# Reading a nanobody interface, one substitution at a time

The target is a bacterial glyoxalase/bleomycin resistance protein/dioxygenase.

Target sequence: MGWMDLTVKDAESVRDFYKDVVGWSATGLDMGGYEDFVMMPPGGGDTPAGGICHARGKNADVPPGWMIYITVADLEQSLERVTAMGGKLRGTIRGSATTGRFCFIEDPSGTVCGLYQSGSD

Starting nanobody, numbered sequentially along the chain: QVQLQESGGGLVQAGGSLRLSCAASGSISSNSAMGWYRQAPGKQREFVAISYFGRFDYAGSVKGRFTISRDNAKNTVYLQMNSLEPEDTAVYYCNVFTGGRHYWGQGTQVTVSA

Co-folded model of the target and the binder:
Amino acid sequence: MGWMDLTVKDAESVRDFYKDVVGWSATGLDMGGYEDFVMMPPGGGDTPAGGICHARGKNADVPPGWMIYITVADLEQSLERVTAMGGKLRGTIRGSATTGRFCFIEDPSGTVCGLYQSGSD
Amino acid sequence: QVQLQESGGGLVQAGGSLRLSCAASGSISSNSAMGWYRQAPGKQREFVAISYFGRFDYAGSVKGRFTISRDNAKNTVYLQMNSLEPEDTAVYYCNVFTGGRHYWGQGTQVTVSA
Repeated sequence: MGWMDLTVKDAESVRDFYKDVVGWSATGLDMGGYEDFVMMPPGGGDTPAGGICHARGKNADVPPGWMIYITVADLEQSLERVTAMGGKLRGTIRGSATTGRFCFIEDPSGTVCGLYQSGSD
Repeated sequence: QVQLQESGGGLVQAGGSLRLSCAASGSISSNSAMGWYRQAPGKQREFVAISYFGRFDYAGSVKGRFTISRDNAKNTVYLQMNSLEPEDTAVYYCNVFTGGRHYWGQGTQVTVSA
């Protein structure tokens, strides 16, 4: 399973850009005084295209650009391999064992992506 | 069509704990957004907690006291509420966004006495 999102200062403006340019539709997730947006592709279907989120609070430091999140079985084991293979952790591990944990990494080329481990009860 | 059933509300003394559950009747994907909101009498519904795709956040007033969790195998989201205060008194609603749609539960009453 993968996810992608875009974290920007003005998520409403960017939501409207992608609605017009690619024909996505949007629905809000209430974040307490503002909304982040789940974007749905044209032509129906149940799978979201991705998220458009505000760079606020915990998300203020999310790297720019469309961020993909790659699911891994064991986040700590993957991070050991990241270091061994010439990458590095950017920032800290976020989330919790119950909701899922994620972090951002930089690969040897300097490209940033997210790693995600699903939560458990 | 997804139906949501909240449970676990009740009357509790200040300082106590409650665990709310929200069971979904349909199939929901692991990338569904799940959240808790509350509404006190005469107030607007307010955000409490949300979990989507490994992200989560809490309203400032509940951070450190409340924990959202989910069990995808049971299609269930939970809200563990500790150190409850009288100002936490409200009807608590579950919201699930899945299949391109928002679904709301009917709500469960939480009452915290002094």

All structures and effects on binding here are computed, not measured, and reflect how a structure prediction model judges the interface.

## 1. What does tyrosine in place of Arg55 do?

The binder's Arg55, in CDR2, forms a salt bridge with target Asp5, hydrogen-bonds to Tyr69 and rests against Phe102.

Result: Predicted binding is weaker than for the starting design. The model cannot place this variant reliably. Losing a positive charge near an acidic residue is a plausible cause, so Arg55 stays.

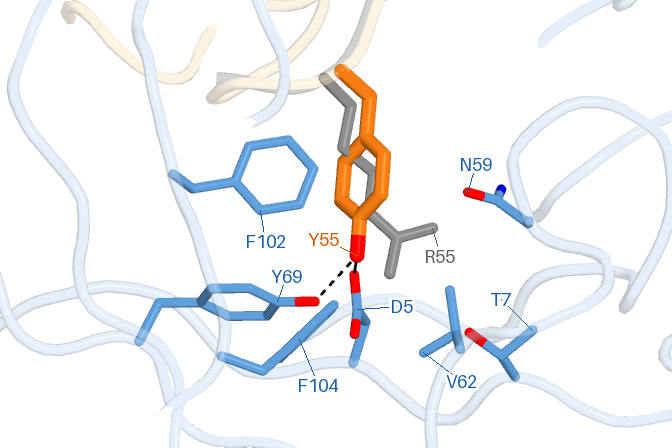
Tyrosine in place of Arg55 near target Asp5, Tyr69 and Phe102, with the old side chain gray, the new one orange and target residues blue. The close-ups each come from a single predicted structure, whose polar contacts are dashed; a bond that most other predictions lack is treated as absent in the text.

## 2. How does alanine in place of Gly99 fare?

The binder's Gly99, in CDR3, only grazes target Asp46.

Result: The variant scores level with the working design, still the starting sequence, and is set aside. Alanine meets Asp46, but a methyl group probably gains little against a charged side chain.

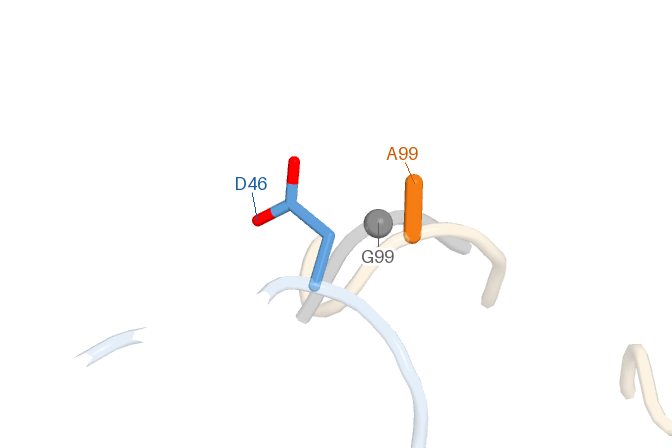
Alanine in place of Gly99, with target Asp46.

## 3. What follows from leucine in place of Phe97?

The binder's Phe97, in CDR3, lies against target Thr27, Leu29 and Val38.

Result: Predicted binding is much stronger, and this becomes the working design. Leucine keeps the same partners, while binder Gly100 gains a backbone hydrogen bond to target Thr27 and binder Arg55 a hydrogen bond to Asn59. The smaller side chain may let the nanobody settle more closely onto these strands.

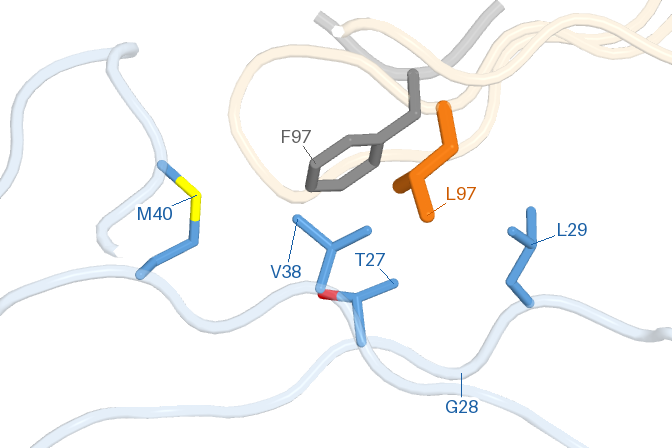
Leucine in place of Phe97, with target Thr27, Leu29 and Val38.

## 4. What about valine in place of Gly100?

The binder's Gly100, in CDR3, hydrogen-bonds through its backbone to target Thr27.

Result: The variant scores far below the working design and is dropped. Valine touches target Met40, and binder Tyr52 reaches Trp3 and Val38, but the Thr27 bond disappears. In this setting, the new packing apparently fails to make up for it.

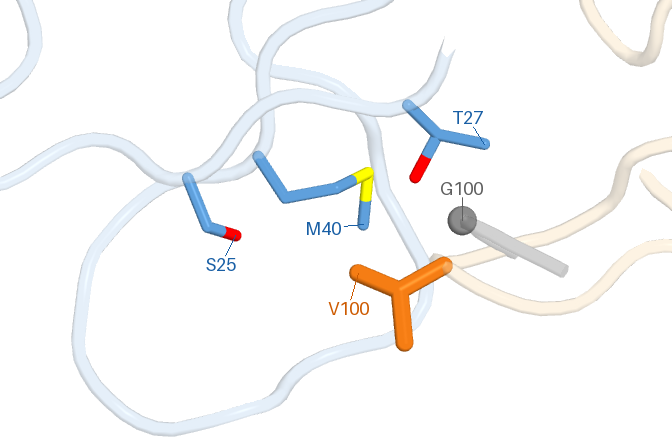
Valine in place of Gly100, with target Thr27 and Met40.

## 5. What does arginine in place of Tyr52 change?

The binder's Tyr52, in CDR2, covers target Leu29 and Met31 and hydrogen-bonds to Asp36.

Result: Predicted binding is about the same, so tyrosine stays. Arginine forms a salt bridge with Asp36 and keeps Met31 but leaves Leu29. The charge pairing may just offset the lost nonpolar contact.

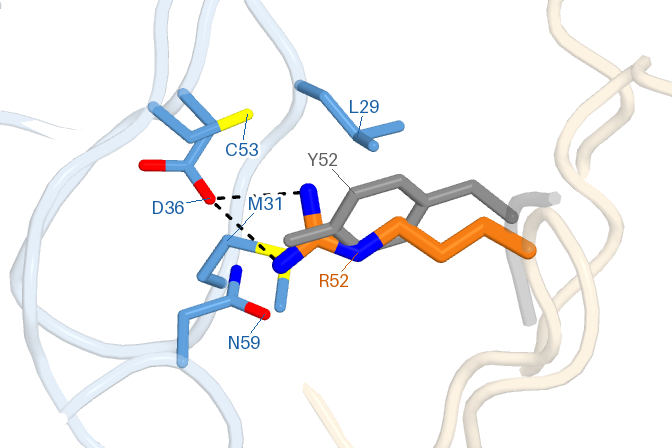
Arginine in place of Tyr52, with target Leu29, Met31 and Asp36.

## 6. How does lysine in place of Gly54 compare?

The binder's Gly54, in CDR2, makes only faint contact with target Gly95, Thr99, Gly100 and Phe102.

Result: The variant scores on a par with the working design and is not kept. Lysine hydrogen-bonds to target Asn59 and lies along Tyr69 and Phe102. Binder Arg55 gives up its bonds to Asp5 and Asn59 and pairs with Asp36, while binder Phe53 leaves Gly2. Gains and losses seem to cancel.

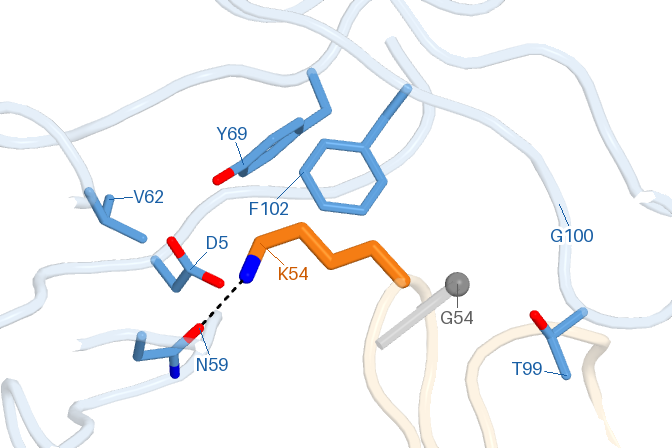
Lysine in place of Gly54, with target Asn59, Tyr69 and Phe102.

## 7. What about leucine in place of Phe53 and histidine in place of Arg55?

In CDR2, binder Phe53 touches target Gly2, Trp3, Tyr69 and Tyr116. Binder Arg55 bonds with Asp5, Asn59 and Tyr69 and touches Phe102.

Result: Predicted binding is weaker, and the pair is dropped. Leucine retains only Trp3, and histidine only Phe102. The loss of aromatic packing, of polar bonds or of both could be responsible.

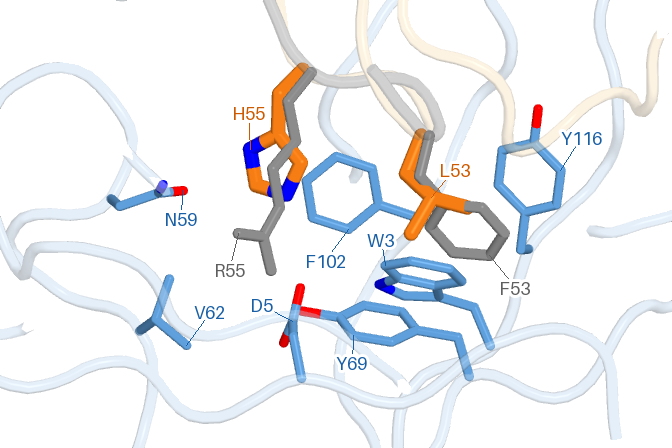
Leucine in place of Phe53 and histidine in place of Arg55, with target Trp3, Asp5, Tyr69 and Phe102.

## 8. What follows from aspartate in place of Asn31 and phenylalanine in place of Leu97?

The binder's Asn31, in CDR1, rests on target Trp3, and its Leu97 on Thr27, Leu29 and Val38.

Result: This variant scores far below the working design, which stands. No dependable binding pose emerges. Undoing the gain of variant 3 probably contributes, but the aspartate's share is unknown.

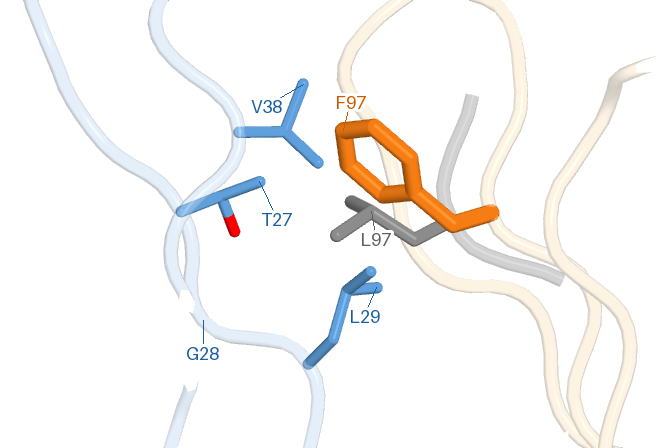
Phenylalanine in place of Leu97, with target Thr27, Leu29 and Val38.

## 9. How does isoleucine in place of Gly99 fare?

In the working design, binder Gly99 brushes target Met40 and Asp46.

Result: Predicted binding is much weaker, so glycine stays. The model is unsure where the variant sits, leaving no contacts to interpret. Isoleucine branches right beside the backbone, which may restrict the shape of CDR3.

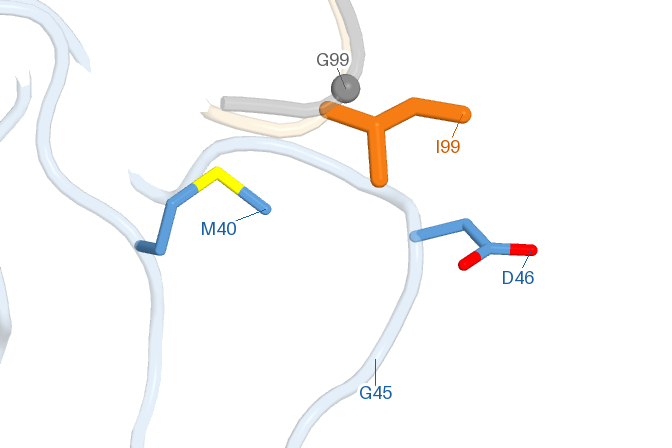
Isoleucine in place of Gly99, with target Met40 and Asp46.

## 10. What does tyrosine in place of Phe56 do?

The binder's Phe56, in CDR2, sits against target Gly95 and Thr99.

Result: The variant scores much like the working design and is set aside. Tyrosine keeps Gly95 and loses Thr99. Its hydroxyl finds no bonding partner on the target, which may be why it adds nothing.

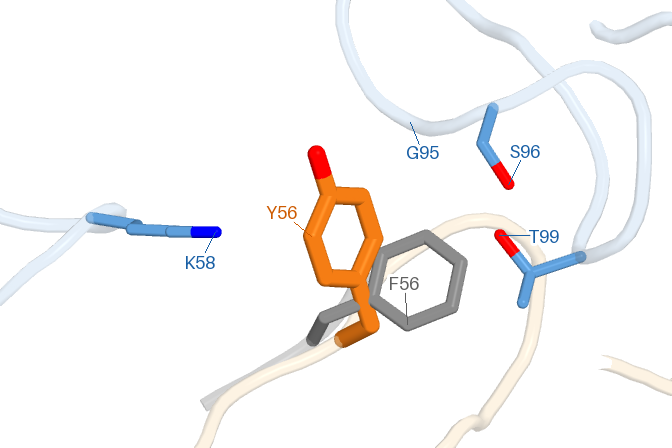
Tyrosine in place of Phe56, with target Gly95 and Thr99.

## 11. What about asparagine in place of Tyr52 and glutamate in place of Gly99?

Binder Tyr52 contacts target Leu29, Met31 and Asp36, while binder Gly99 skims Met40 and Asp46.

Result: Predicted binding is weaker, and neither substitution is kept. The short asparagine hardly reaches Leu29 and loses the other partners. Glutamate brings its negative charge up against Asp46. This variant alone cannot separate the two effects.

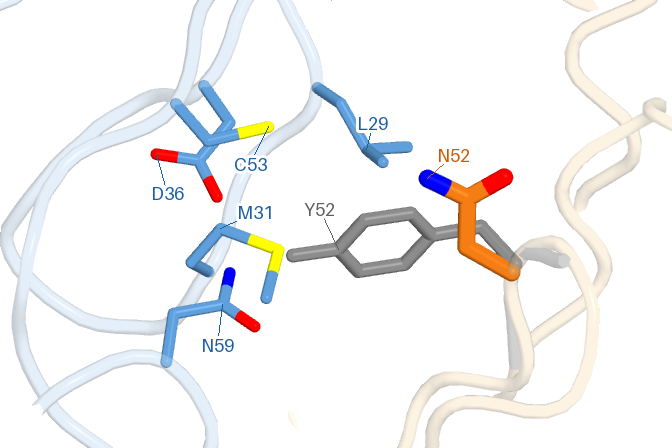
Asparagine in place of Tyr52, with target Leu29, Met31 and Asp36.

## 12. What does glycine in place of Asp57 change?

The binder's Asp57, in CDR2, lightly touches target Met31, Tyr34 and Lys58.

Result: The variant scores below the working design and is dropped. Glycine just brushes Met31. Binder Tyr52 gains target Trp3, but framework Tyr37 loses its hold on Asp30 and binder Arg55 its bond to Asn59. The cost may come from this wider shift in the pose.

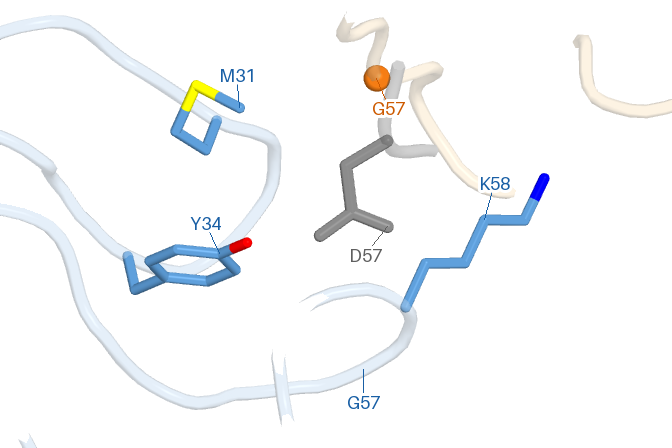
Glycine in place of Asp57, with target Met31, Tyr34 and Lys58.

## 13. What follows from tryptophan in place of Tyr52 and isoleucine in place of Gly54?

Binder Tyr52 meets target Leu29, Met31 and Asp36. Binder Gly54 lies loosely beside Gly95, Thr99, Gly100 and Phe102.

Result: Predicted binding is stronger, and both substitutions join Leu97 in the working design. Tryptophan spreads across target Trp3, Leu29, Asp36, Val38, Gly51 and Cys53, and isoleucine nestles against Tyr69, Phe102 and Tyr116. Binder Arg55 trades its hydrogen bond to Asn59 for one to Thr7, and binder Tyr37 loses its bond to Asp30. Fuller coverage of a largely nonpolar surface probably explains the gain, though neither substitution can be credited alone.

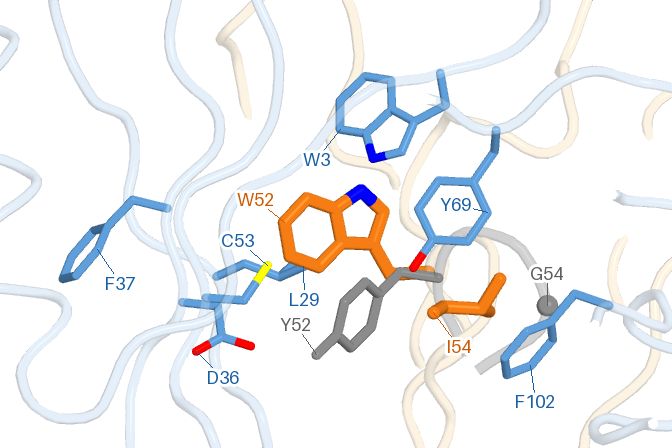
Tryptophan in place of Tyr52 and isoleucine in place of Gly54, with target Trp3, Leu29, Tyr69 and Phe102.

## 14. How does arginine in place of Ile50 compare?

The binder's Ile50, in CDR2, presses on target Leu29 and Met31.

Result: The variant scores far below the working design, so isoleucine stays. Arginine keeps Leu29 and hydrogen-bonds to the Asp30 backbone but leaves Met31, and binder Trp52 loses Asp36. A long, charged side chain probably fits poorly in this hydrophobic spot.

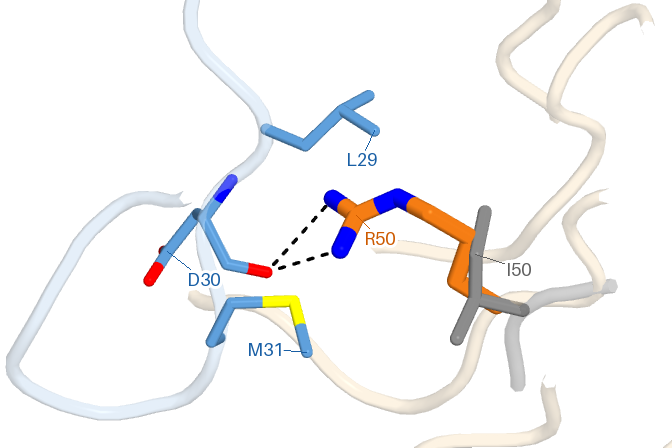
Arginine in place of Ile50, with target Leu29, Asp30 and Met31.

## 15. What does arginine in place of Gly99 do?

Binder Gly99 still only skims target Met40 and Asp46.

Result: Predicted binding is essentially unchanged, and glycine stays. Arginine touches Asp46 without forming a salt bridge, so the opposite charges seem to bring little benefit.

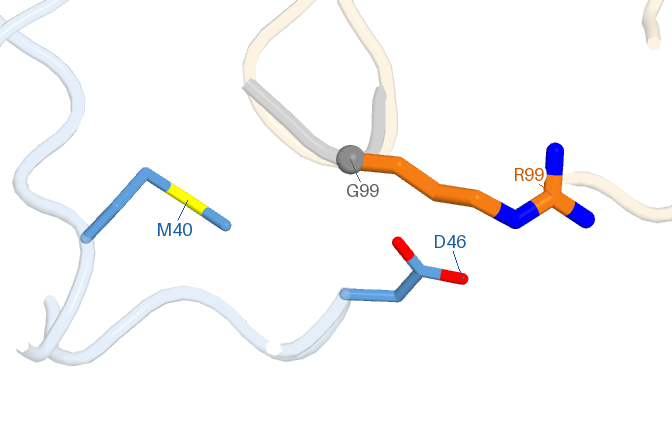
Arginine in place of Gly99, with target Met40 and Asp46.

## 16. What about isoleucine in place of Ser51?

The binder's Ser51, in CDR2, is just within reach of target Thr99.

Result: The variant scores level with the working design and is set aside. Isoleucine makes fuller contact with Thr99, while binder Arg55 slips off Met31. This looks like an even exchange.

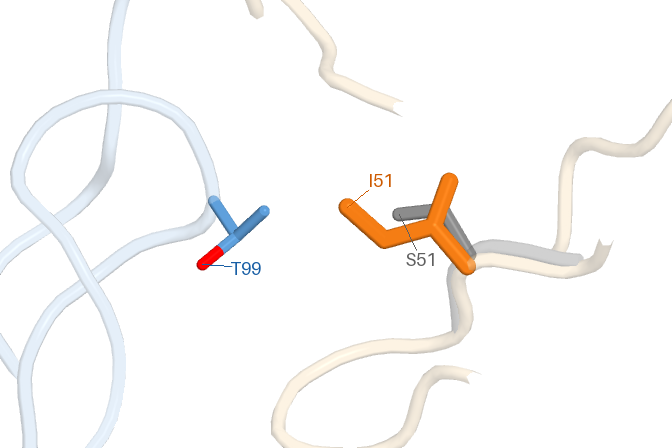
Isoleucine in place of Ser51, with target Thr99.

## 17. What follows from threonine in place of Asp57 and valine in place of Gly100?

Binder Asp57 grazes target Met31, and the backbone of binder Gly100 hydrogen-bonds to Thr27.

Result: Predicted binding is about the same, and the pair is not kept. Threonine rests on Met31 and hydrogen-bonds to its backbone, while valine again trades Thr27 for Met40. Valine alone is costly in variant 4, so either the threonine or the reshaped CDR2 may compensate here.

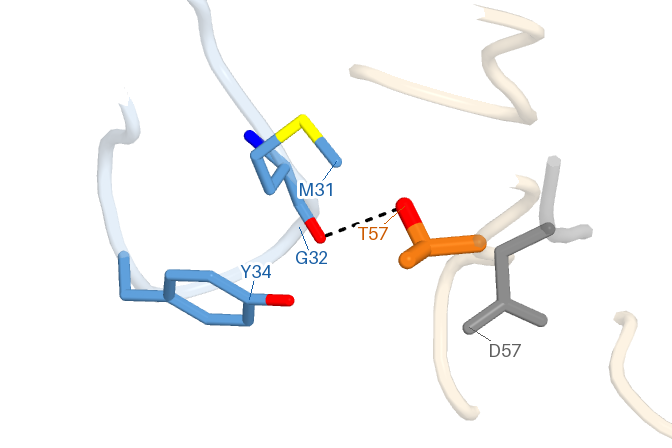
Threonine in place of Asp57, with target Met31, Gly32 and Tyr34.

## 18. How does glutamate in place of Gly99 fare?

Binder Gly99 has only its slight contacts with target Met40 and Asp46.

Result: The variant scores on a par with the working design, and glycine remains. Glutamate sits against Asp46 despite the like charges, and binder Phe56 picks up target Lys58. This hints that asparagine is the costlier substitution in variant 11, although the surrounding design differs.

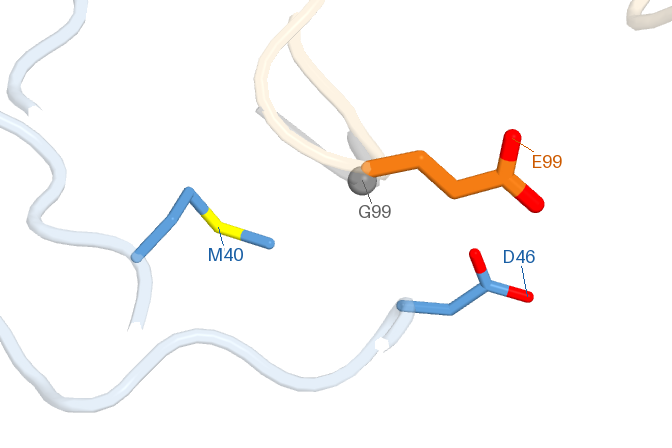
Glutamate in place of Gly99, with target Met40 and Asp46.

## 19. What does glycine in place of Asp57 do in the current design?

With Trp52 and Ile54 present, binder Asp57 has only a glancing contact with target Met31.

Result: Predicted binding is stronger, and this becomes the working design. Glycine itself still hardly touches Met31. Binder framework residues Arg70, Asp71 and Asn72 now engage target Thr98, partly through backbone hydrogen bonds. Meanwhile binder Arg19 loses a salt bridge with Asp121, binder Asn31 a bond to Gly2, and binder Ile54 its contact with Tyr116.

The same substitution scores lower in variant 12. The reshaped CDR2 may let glycine's flexibility lead to a more favorable pose.

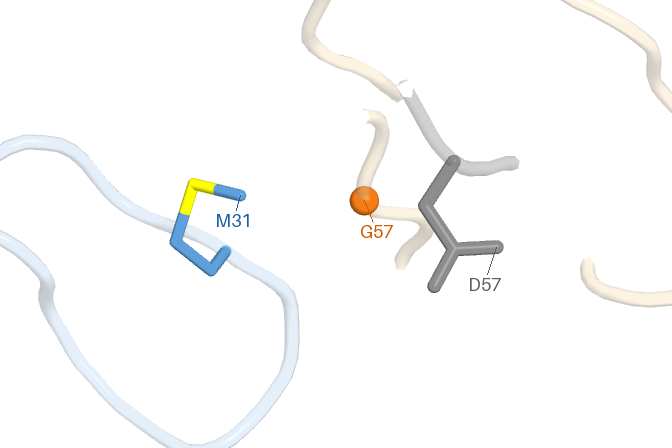
Glycine in place of Asp57, with target Met31.

## What the predictions favor

The best design overall carries Trp52, Ile54, Gly57 and Leu97. It scores far above the start, and its modelled interface is confident.

Final sequence: QVQLQESGGGLVQAGGSLRLSCAASGSISSNSAMGWYRQAPGKQREFVAISWFIRFGYAGSVKGRFTISRDNAKNTVYLQMNSLEPEDTAVYYCNVLTGGRHYWGQGTQVTVSA

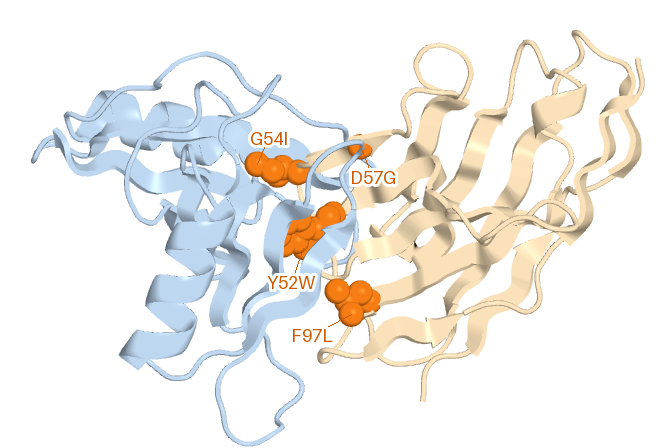
The whole final complex, with the target pale blue, the binder pale orange and side chains that differ from the start as orange spheres.

The predictions favor nonpolar side chains of the right size over the target's strands. Binder position 97 prefers leucine to phenylalanine against target Thr27, Leu29 and Val38. Binder Ala33, Phe47 and Ile50 cover the stretch from target Leu29 to Gly32. In CDR2, the favored set is a broad tryptophan at 52, an aromatic ring at 53 and isoleucine at 54, together facing target Trp3, Val38, Tyr69 and Phe102.

Polar contacts complete the modelled interface. Binder position 55 favors arginine, which reaches target Asp5 and Thr7, and framework residues 70 to 72 meet the target loop at Thr98 and Thr99. Glycine at binder position 57 helps only in the design that already has Trp52 and Ile54.

The predictions argue against arginine at binder position 50, isoleucine at 99 and replacing Arg55, and valine at 100 is at best neutral. Neither charge at position 99 brings a gain beside target Asp46.